Substitutions in a minibinder against Paenibacillus serine acetyltransferase

Target, serine acetyltransferase from Paenibacillus: MESYRKNGTTFLNHLHSDQYAIFLWFLSNTVWKESGNTALANKIFYINKALHGFSCMYDTNLPNIFLLFHTVGTVLGKAEYSDFLVVGQGSTVGAQNGIYPKLGKGVSLLPYSSIVGNCIIGDRVSVGIGASVYEKNIESGMVVYREMDGSIRCKFKQRCWAQQHFLIDI

Starting binder: MDELEEIAEQFIEPAAELLISLFKDDDDDDDDDELSEEEQEYIERLLKKLYKRFAKRLRFFALFKYNKEKQ

This is the structural model for those sequences.
């Protein structure tokens, strides 16, 4: 039976490449956690990167509830992640000087956005298209966005971008 | 929830094929039945653990919103 959605039921396309990218990471993580077979886990990581353009090492601790969109060019490093994470294509969560960010619940990275280095990111933060957070803390509920002149600004928004994808309040 | 378990099974079968292929990709000309009993048991145990972990995770998919019109 093909996946379909009617009348407010959960929408899930299980043959969708975005969902398969999540599954291949999960397979690699399972291989590593349950057997310690890093060679096999690494092959699965490599296949996922080749098929989907998604770079996330097998020993990264992704949360239980998260979404990826389009995946191409996305790199999720070994940051601390929380549930309701939403990540668009071409986005990066990475280290600077060996220090990874810590992300609260309901964080979204819109396409081509980044969070790099020593960043403590609050709950329900949205990083807008092309915006970057570098070595800065962002309070809960903020939207980080890039102005036309390239400057990075913050504003509070009651409803975070991730909320649109989930039935329960984040 | 039965729907989500059927979905989990659809992912597990390709995972089994992938794992088997990765055990056979070191370029020897041996027959297809060269998986040892130990390798077969390892793959089976891994798939059982994978199914259990993935099925547990799929229960959270009920939290995803179907957006018919709006927010």
């Amino acid at each position: 039976m093909e996946s379909y959605r009617k009348n407010g039921t959960t929408f899930l396309n299980h043959l969708h490449s975005d969902q398969y990218a999540i599954f291949l990471w999960f397979l690699s993580n399972t291989v590593w956690k349950e057997s310690g077979n890093t060679a096999l886990a690494n092959k699965i990581f490599y296949i996922n990167k080749a098929l989907h353009g998604f770079s996330c090492m097998y020993d990264t601790n992704l949360p239980n509830i998260f979404l990826l969109f389009h995946t191409v060019g996305t790199v999720l490093g070994k940051a601390e992640y929380s549930d309701f994470l939403v990540v668009g294509q071409g986005s990066t969560v990475g280290a600077q000087n060996g220090i990874y960010p810590k992300l609260g619940k309901g964080v979204s990275l819109l396409p081509y956005s980044s969070i790099v280095g020593n960043c403590i990111i609050g709950d329900r933060v949205s990083v807008g298209i092309g915006a970057s957070v570098y070595e800065k803390n962002i309070e809960s509920g903020m939207v980080v966005y890039r102005e036309m002149d390239g400057s990075i600004r913050c504003k509070f928004k009651q409803r975070c971008w991730a909320q649109q994808h989930f039935l329960i309040d984040i | 929830m039965d729907e989500l378990e059927e979905i989990a099974e659809q992912f597990i079968e390709p995972a089994a094929e992938l794992l088997i292929s990765l055990f056979k990709d070191d370029d020897d000309d041996d027959d297809d039945d060269e998986l040892s009993e130990e390798e077969q048991e390892y793959i089976e145990r891994l798939l059982k653990k994978l199914y259990k972990r993935f099925a547990k995770r799929l229960r959270f998919f009920a939290l995803f919103k179907y957006n018919k019109e709006k927010q």

All structures and outcomes here are computed predictions, plausible but untested by experiment.

Q: Is I7M/F60K/F64A predicted to be harmful or helpful to the complex with the target?

A: Neither; roughly neutral, so the parent sequence stays. In the binder's first helix, M7 grazes the target's Q19 instead of L12. In the second, K60 keeps the target's N64 but loses I65, while A64 trades the target's L67 and F166 for I65 and F84. The binder shifts, losing backbone hydrogen bonds to the target's H165 and L167, and new packing may compensate.

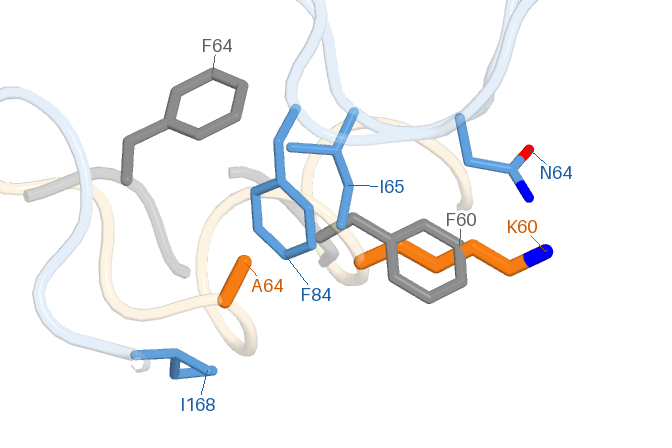
F64A/F60K near target N64, I65 and F84, with the old binder overlaid on the new pose, old side chains gray, new ones orange and target residues blue. Only one of the repeated predictions is pictured each time, with dashes for its possible hydrogen bonds; only those that persist from model to model count as bonds in the text.

Q: Does F11H/F64M weaken the modelled interaction between binder and target?

A: Yes, greatly, and no reliable pose emerges. In the parent sequence, first-helix F11 lies against the target's H14, Q19, Y20 and F23. More polar histidine may suit that partly aromatic patch poorly, though the loss of the ring at position 64 could also contribute.

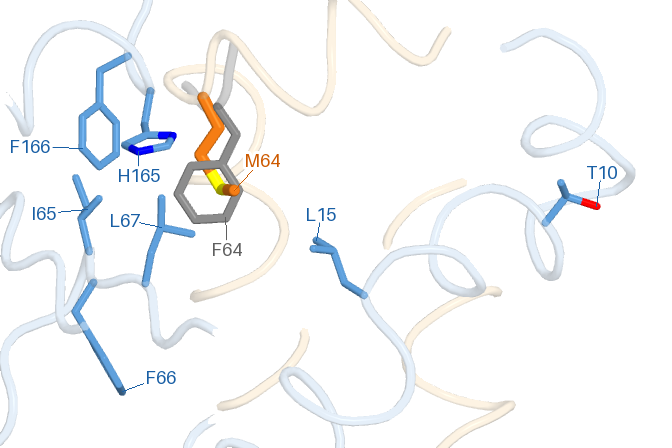
F64M near target I65, L67 and F166.

Q: Classify the predicted effect of L46F/A62I/Y66K on binding as increased, decreased, or unchanged.

A: Sharply decreased, with the binder's placement uncertain. In the second helix, L46 originally rests on the target's T30 and V31, and A62 skims its T10 and L167. Larger side chains may crowd either site. The binder's loop residue Y66 has no lasting contact to lose.

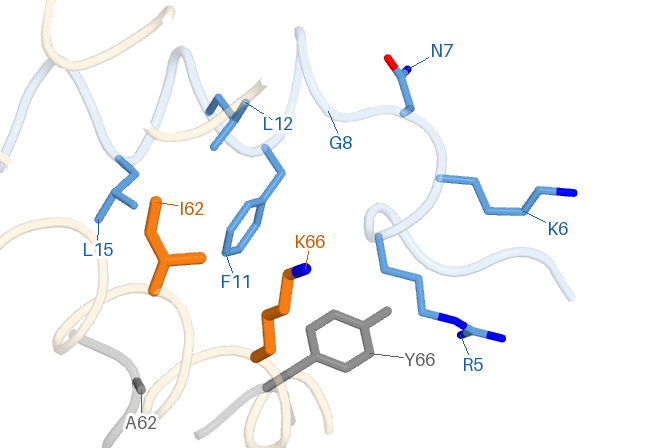
Y66K/A62I near target R5, K6 and L12.

Q: Is Y42T/F54V/F60R expected to harm or help the complex?

A: It is very harmful, leaving no dependable pose. Three rings leave the binder's second helix: Y42 hydrogen-bonds to the target's S35 and covers L40, F54 meets its F23 and F26, and F60 meets its N64 and I65. Lost packing is a likely cause, but no single substitution can be blamed.

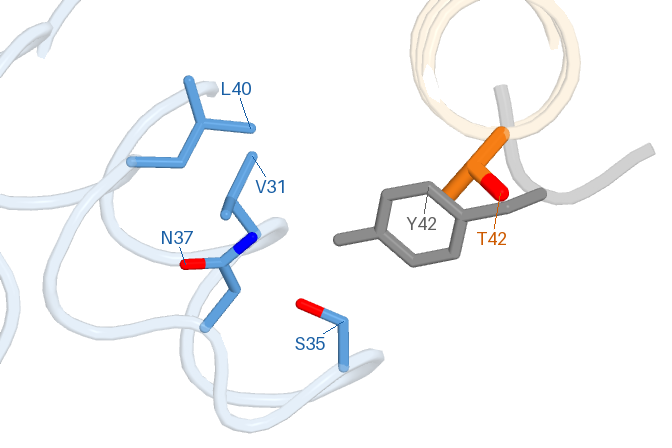
Y42T near target S35 and L40.

Q: Does F60W/F61N weaken the predicted interaction?

A: Yes, it weakens it. The binder's W60 retains the target's I65 but not N64. Its neighbor F61 packs against the target's L12, whereas N61 only brushes L67. A polar amide is probably a poor partner for these leucines.

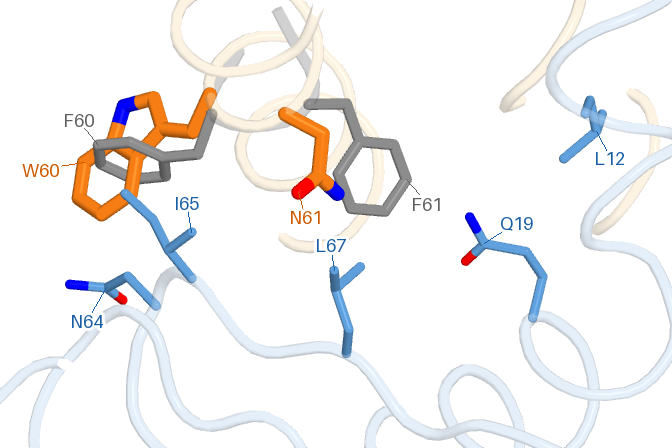
F60W/F61N near target L12, I65 and L67.

Q: With F64Y/Y66F, is computed binding increased, decreased, or unchanged?

A: Decreased. The binder shifts, and Y64 leaves the target's L67 and F166 for I65, F84 and I168, taking over the backbone hydrogen bond to L167 from the binder's L63. The backbone bond to the target's H165 disappears, and the binder's F66 stays uninvolved. Similar losses are tolerated in the first candidate, so the contacts leave this decline unexplained.

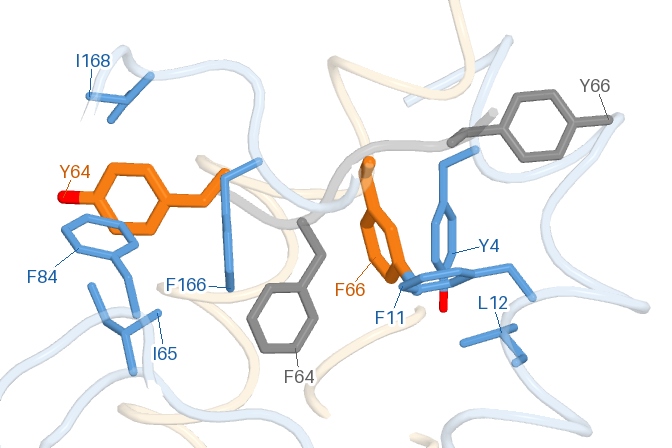
F64Y/Y66F near target I65, F84 and I168.

Q: Is A15L/L22D/F54Y harmful or helpful to the modelled complex?

A: Very harmful, and no pose can be trusted. First-helix L22 normally sits against the target's L40, K43 and I47. Aspartate could pair with the lysine, but puts charge beside two hydrophobic residues, a plausible cost. The binder's A15 and F54, both touching the target's F23, also grow, so the cause is uncertain.

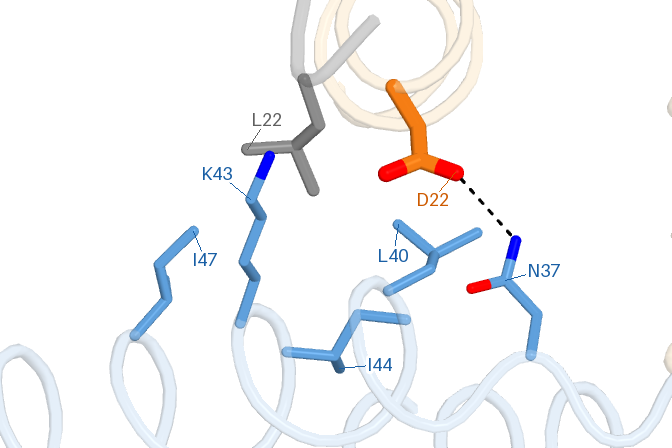
L22D near target L40, K43 and I47.

Q: Is R53Y/Y66D predicted to weaken the interaction?

A: Yes. Second-helix R53 hydrogen-bonds to the target's N29 and T30; Y53 bonds to E34 instead, still packing on the target's F26 and T30. The binder's D66 gains a salt bridge to the target's R5 and contacts from K6 to G8. These additions do not explain the decline, and show that extra contacts need not improve a design.

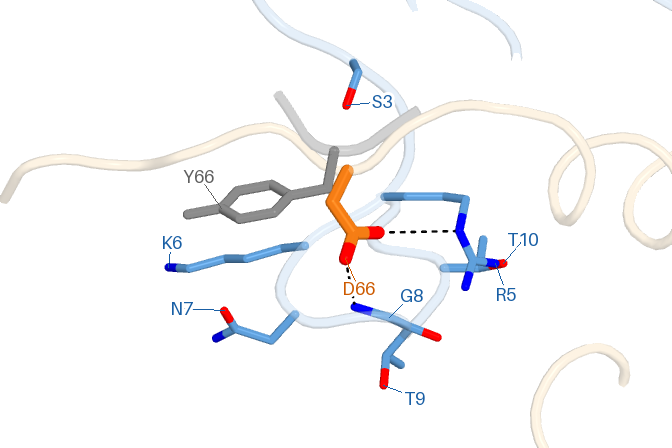
Y66D near target R5, K6, N7 and G8.

Q: Classify the expected effect of R53N/A62S/L63A on binding as increased, decreased, or unchanged.

A: Decreased, with no clear pose. Asparagine may be too short to cover the target's F26 as the binder's R53 does. Meanwhile, A62S adds polarity near the target's L167, and L63A trims the side chain that meets its I168. Their effects cannot be separated.

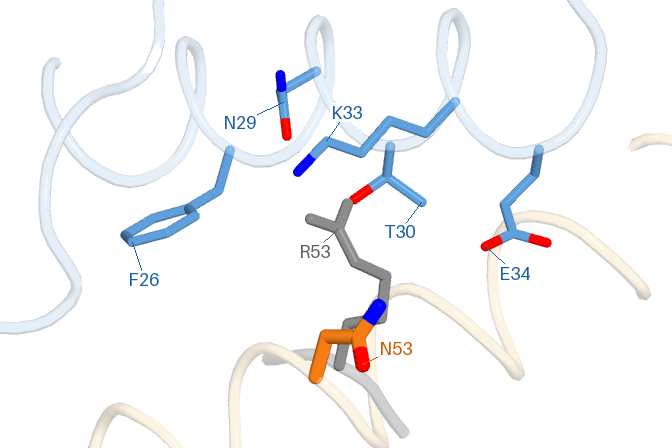
R53N near target F26, N29 and T30.

Q: Does the prediction make A15M/R57M harmful or helpful?

A: Harmful. The binder's M15 adds the target's Y20 and L24 to alanine's partners, F23 and L27. Second-helix M57 keeps the target's F26 and gains I22, but gives up N64 and arginine's hydrogen bond to the P63 backbone. The pose shifts, and the binder's F54 loses the target's F26. The longer side chain at 15 may be displacing the binder.

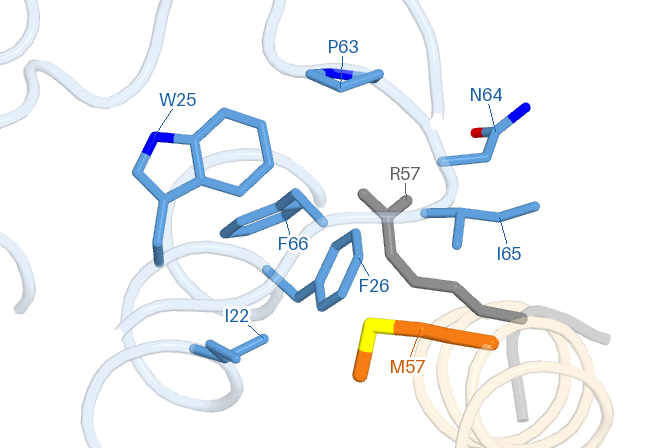
R57M near target I22, F26, P63 and N64.

Q: Does R53S/F64Y weaken the computed interaction?

A: Yes, severely, and the binder finds no convincing position. Serine probably cannot replace the packing of the binder's R53 against the target's F26 and T30. F64Y, which alters the ring facing the target's L67 and F166, also appears in an earlier weakened candidate and may share the blame.

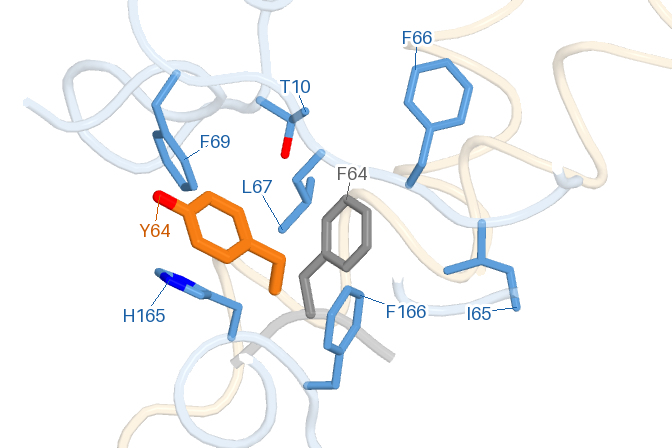
F64Y near target I65, L67 and F166.

Q: Is predicted binding increased, decreased, or unchanged by P14V/R57F/F60K?

A: Greatly increased, and this candidate becomes the parent sequence. First-helix V14 packs against the target's Y20, which proline only grazes, and restores a backbone amide hydrogen that may steady the helix. The binder's F57 gives up arginine's hydrogen bond but contacts the target's I22, F26, N64, I65 and F66. A broad ring seems to suit this largely hydrophobic site between helix and strand.

The binder's K60 retains the target's I65, and as the pose shifts, its L19 and F23 reach the target's L27 and L40, respectively. F60K also occurs in a neutral candidate, which points toward the other two substitutions without isolating either.

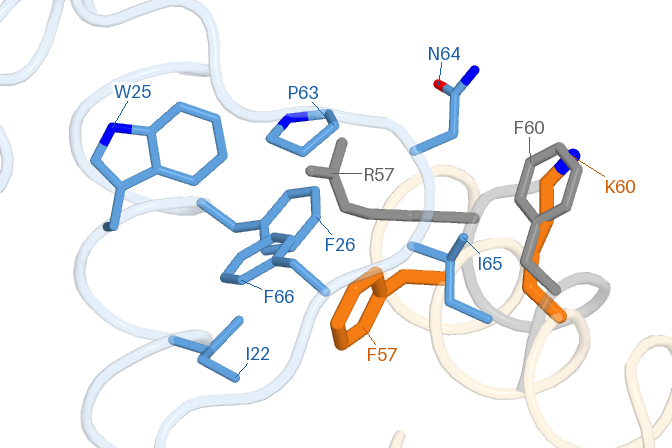
R57F/F60K near target I22, F26, I65 and F66.

Q: Is K49R/L50A predicted to be harmful or helpful to the complex?

A: Harmful, so the parent sequence stays. In the second helix, R49 preserves lysine's salt bridge to the target's E34 and adds packing on T30. The binder's L50 covers the target's F23, F26 and L27, but A50 reaches only L27 and T30. Uncovering the two aromatic rings is the likelier cost.

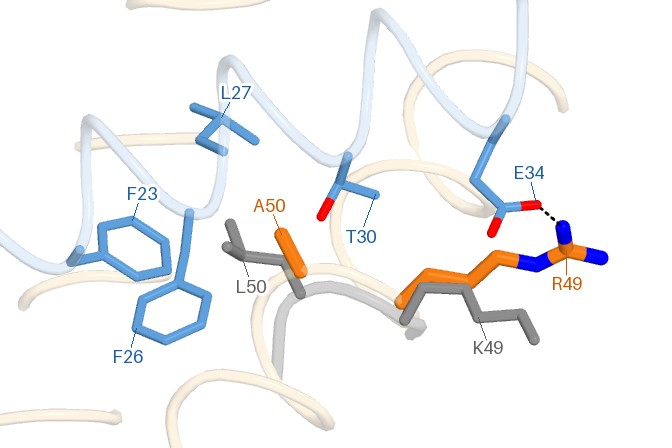
L50A/K49R near target F23, F26, L27 and E34.

Q: Does L46V/F61L weaken the modelled interaction?

A: No, the interaction tightens, and both substitutions join the parent sequence. The binder's V46 keeps the target's E34 while releasing T30 and V31, and L61 keeps the target's L67 while releasing I65 and F166. The binder's A15 regains the target's L27, though its loop loses backbone hydrogen bonds. Smaller hydrophobic side chains may let the helices settle better, but the contacts alone do not explain the gain.

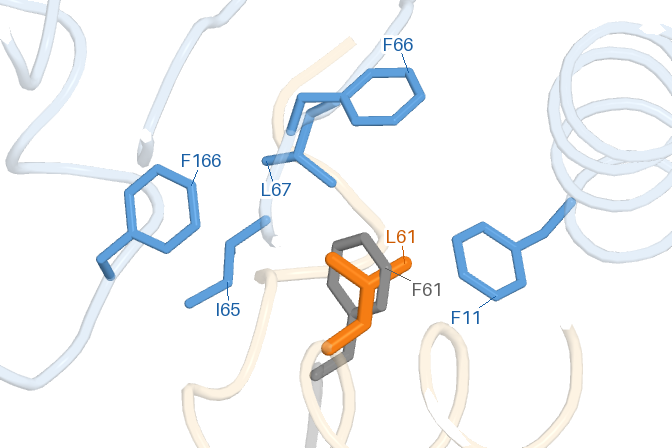
F61L near target I65, L67 and F166.

Q: Classify the computed effect of F54Y/L61V on binding as increased, decreased, or unchanged.

A: Essentially unchanged, and neither substitution is kept. The binder's Y54 meets the target's F23 and F26 just as phenylalanine does, while V61 only skims the target's strand from I65 to L67. Tyrosine's tolerance here suggests that A15L or L22D drives the earlier A15L/L22D/F54Y decline, although the parent sequence differs.

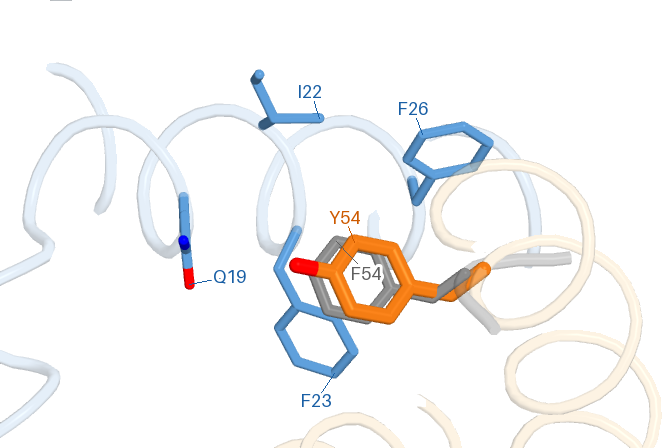
F54Y near target F23 and F26.

Q: Is R53I/E69M expected to be harmful or helpful to the complex?

A: Neither; roughly neutral, so the parent sequence stands. The binder's I53 still packs on the target's F26, shedding both the hydrogen bonds to N29 and T30 and an unfavorable closeness to positively charged K33. These changes may cancel. Position 69, in the binder's loop, makes no stable contact before or after.

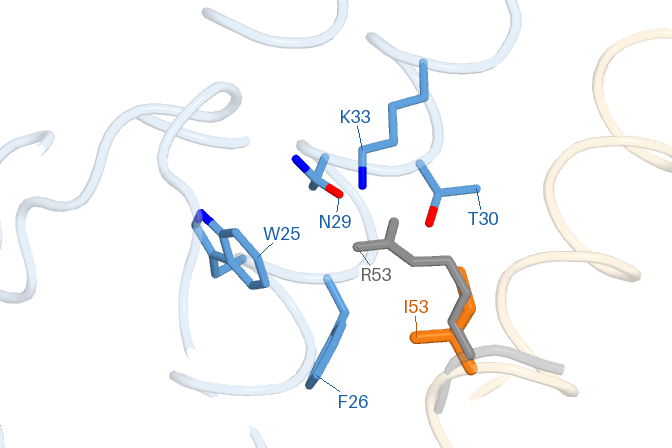
R53I near target F26, N29, T30 and K33.

The best design carries P14V/L46V/R57F/F60K/F61L, and is predicted to bind far better than the starting binder, with a confidently modelled interface.

Final binder: MDELEEIAEQFIEVAAELLISLFKDDDDDDDDDELSEEEQEYIERVLKKLYKRFAKFLRKLALFKYNKEKQ

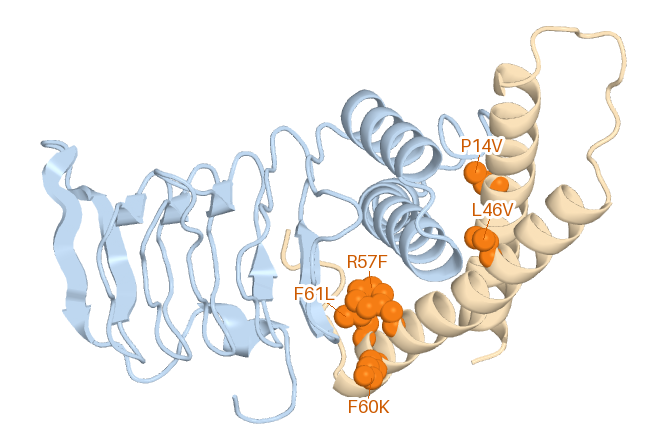
The final complex, with the target pale blue, the binder pale orange and side chains that differ from the start as orange spheres.

The predictions favor hydrophobic coverage of the target's helical face around Y20, F23, F26 and L27. The binder supplies this with F11, V14, a small A15, L50 and phenylalanine or tyrosine at 54, while its L19 and L22 extend toward the target's L40. An aromatic ring at binder position 57 appears well suited to the target's I22, F26 and F66.

Moderate hydrophobic side chains are favored at binder positions 46 and 61. Position 60 accepts lysine, and 53 accepts arginine or isoleucine against the target's F26. At the edges, the binder's Y42 hydrogen-bonds to the target's S35, and its D26 and R45 pair with the target's K43 and E34, respectively.

The predictions disfavor polar replacements at binder positions 11, 22 and 61, bulk at 15 and 46, small side chains at 50, 53 and 54, and tyrosine at 64. Every candidate combines substitutions, so these individual preferences remain inferences.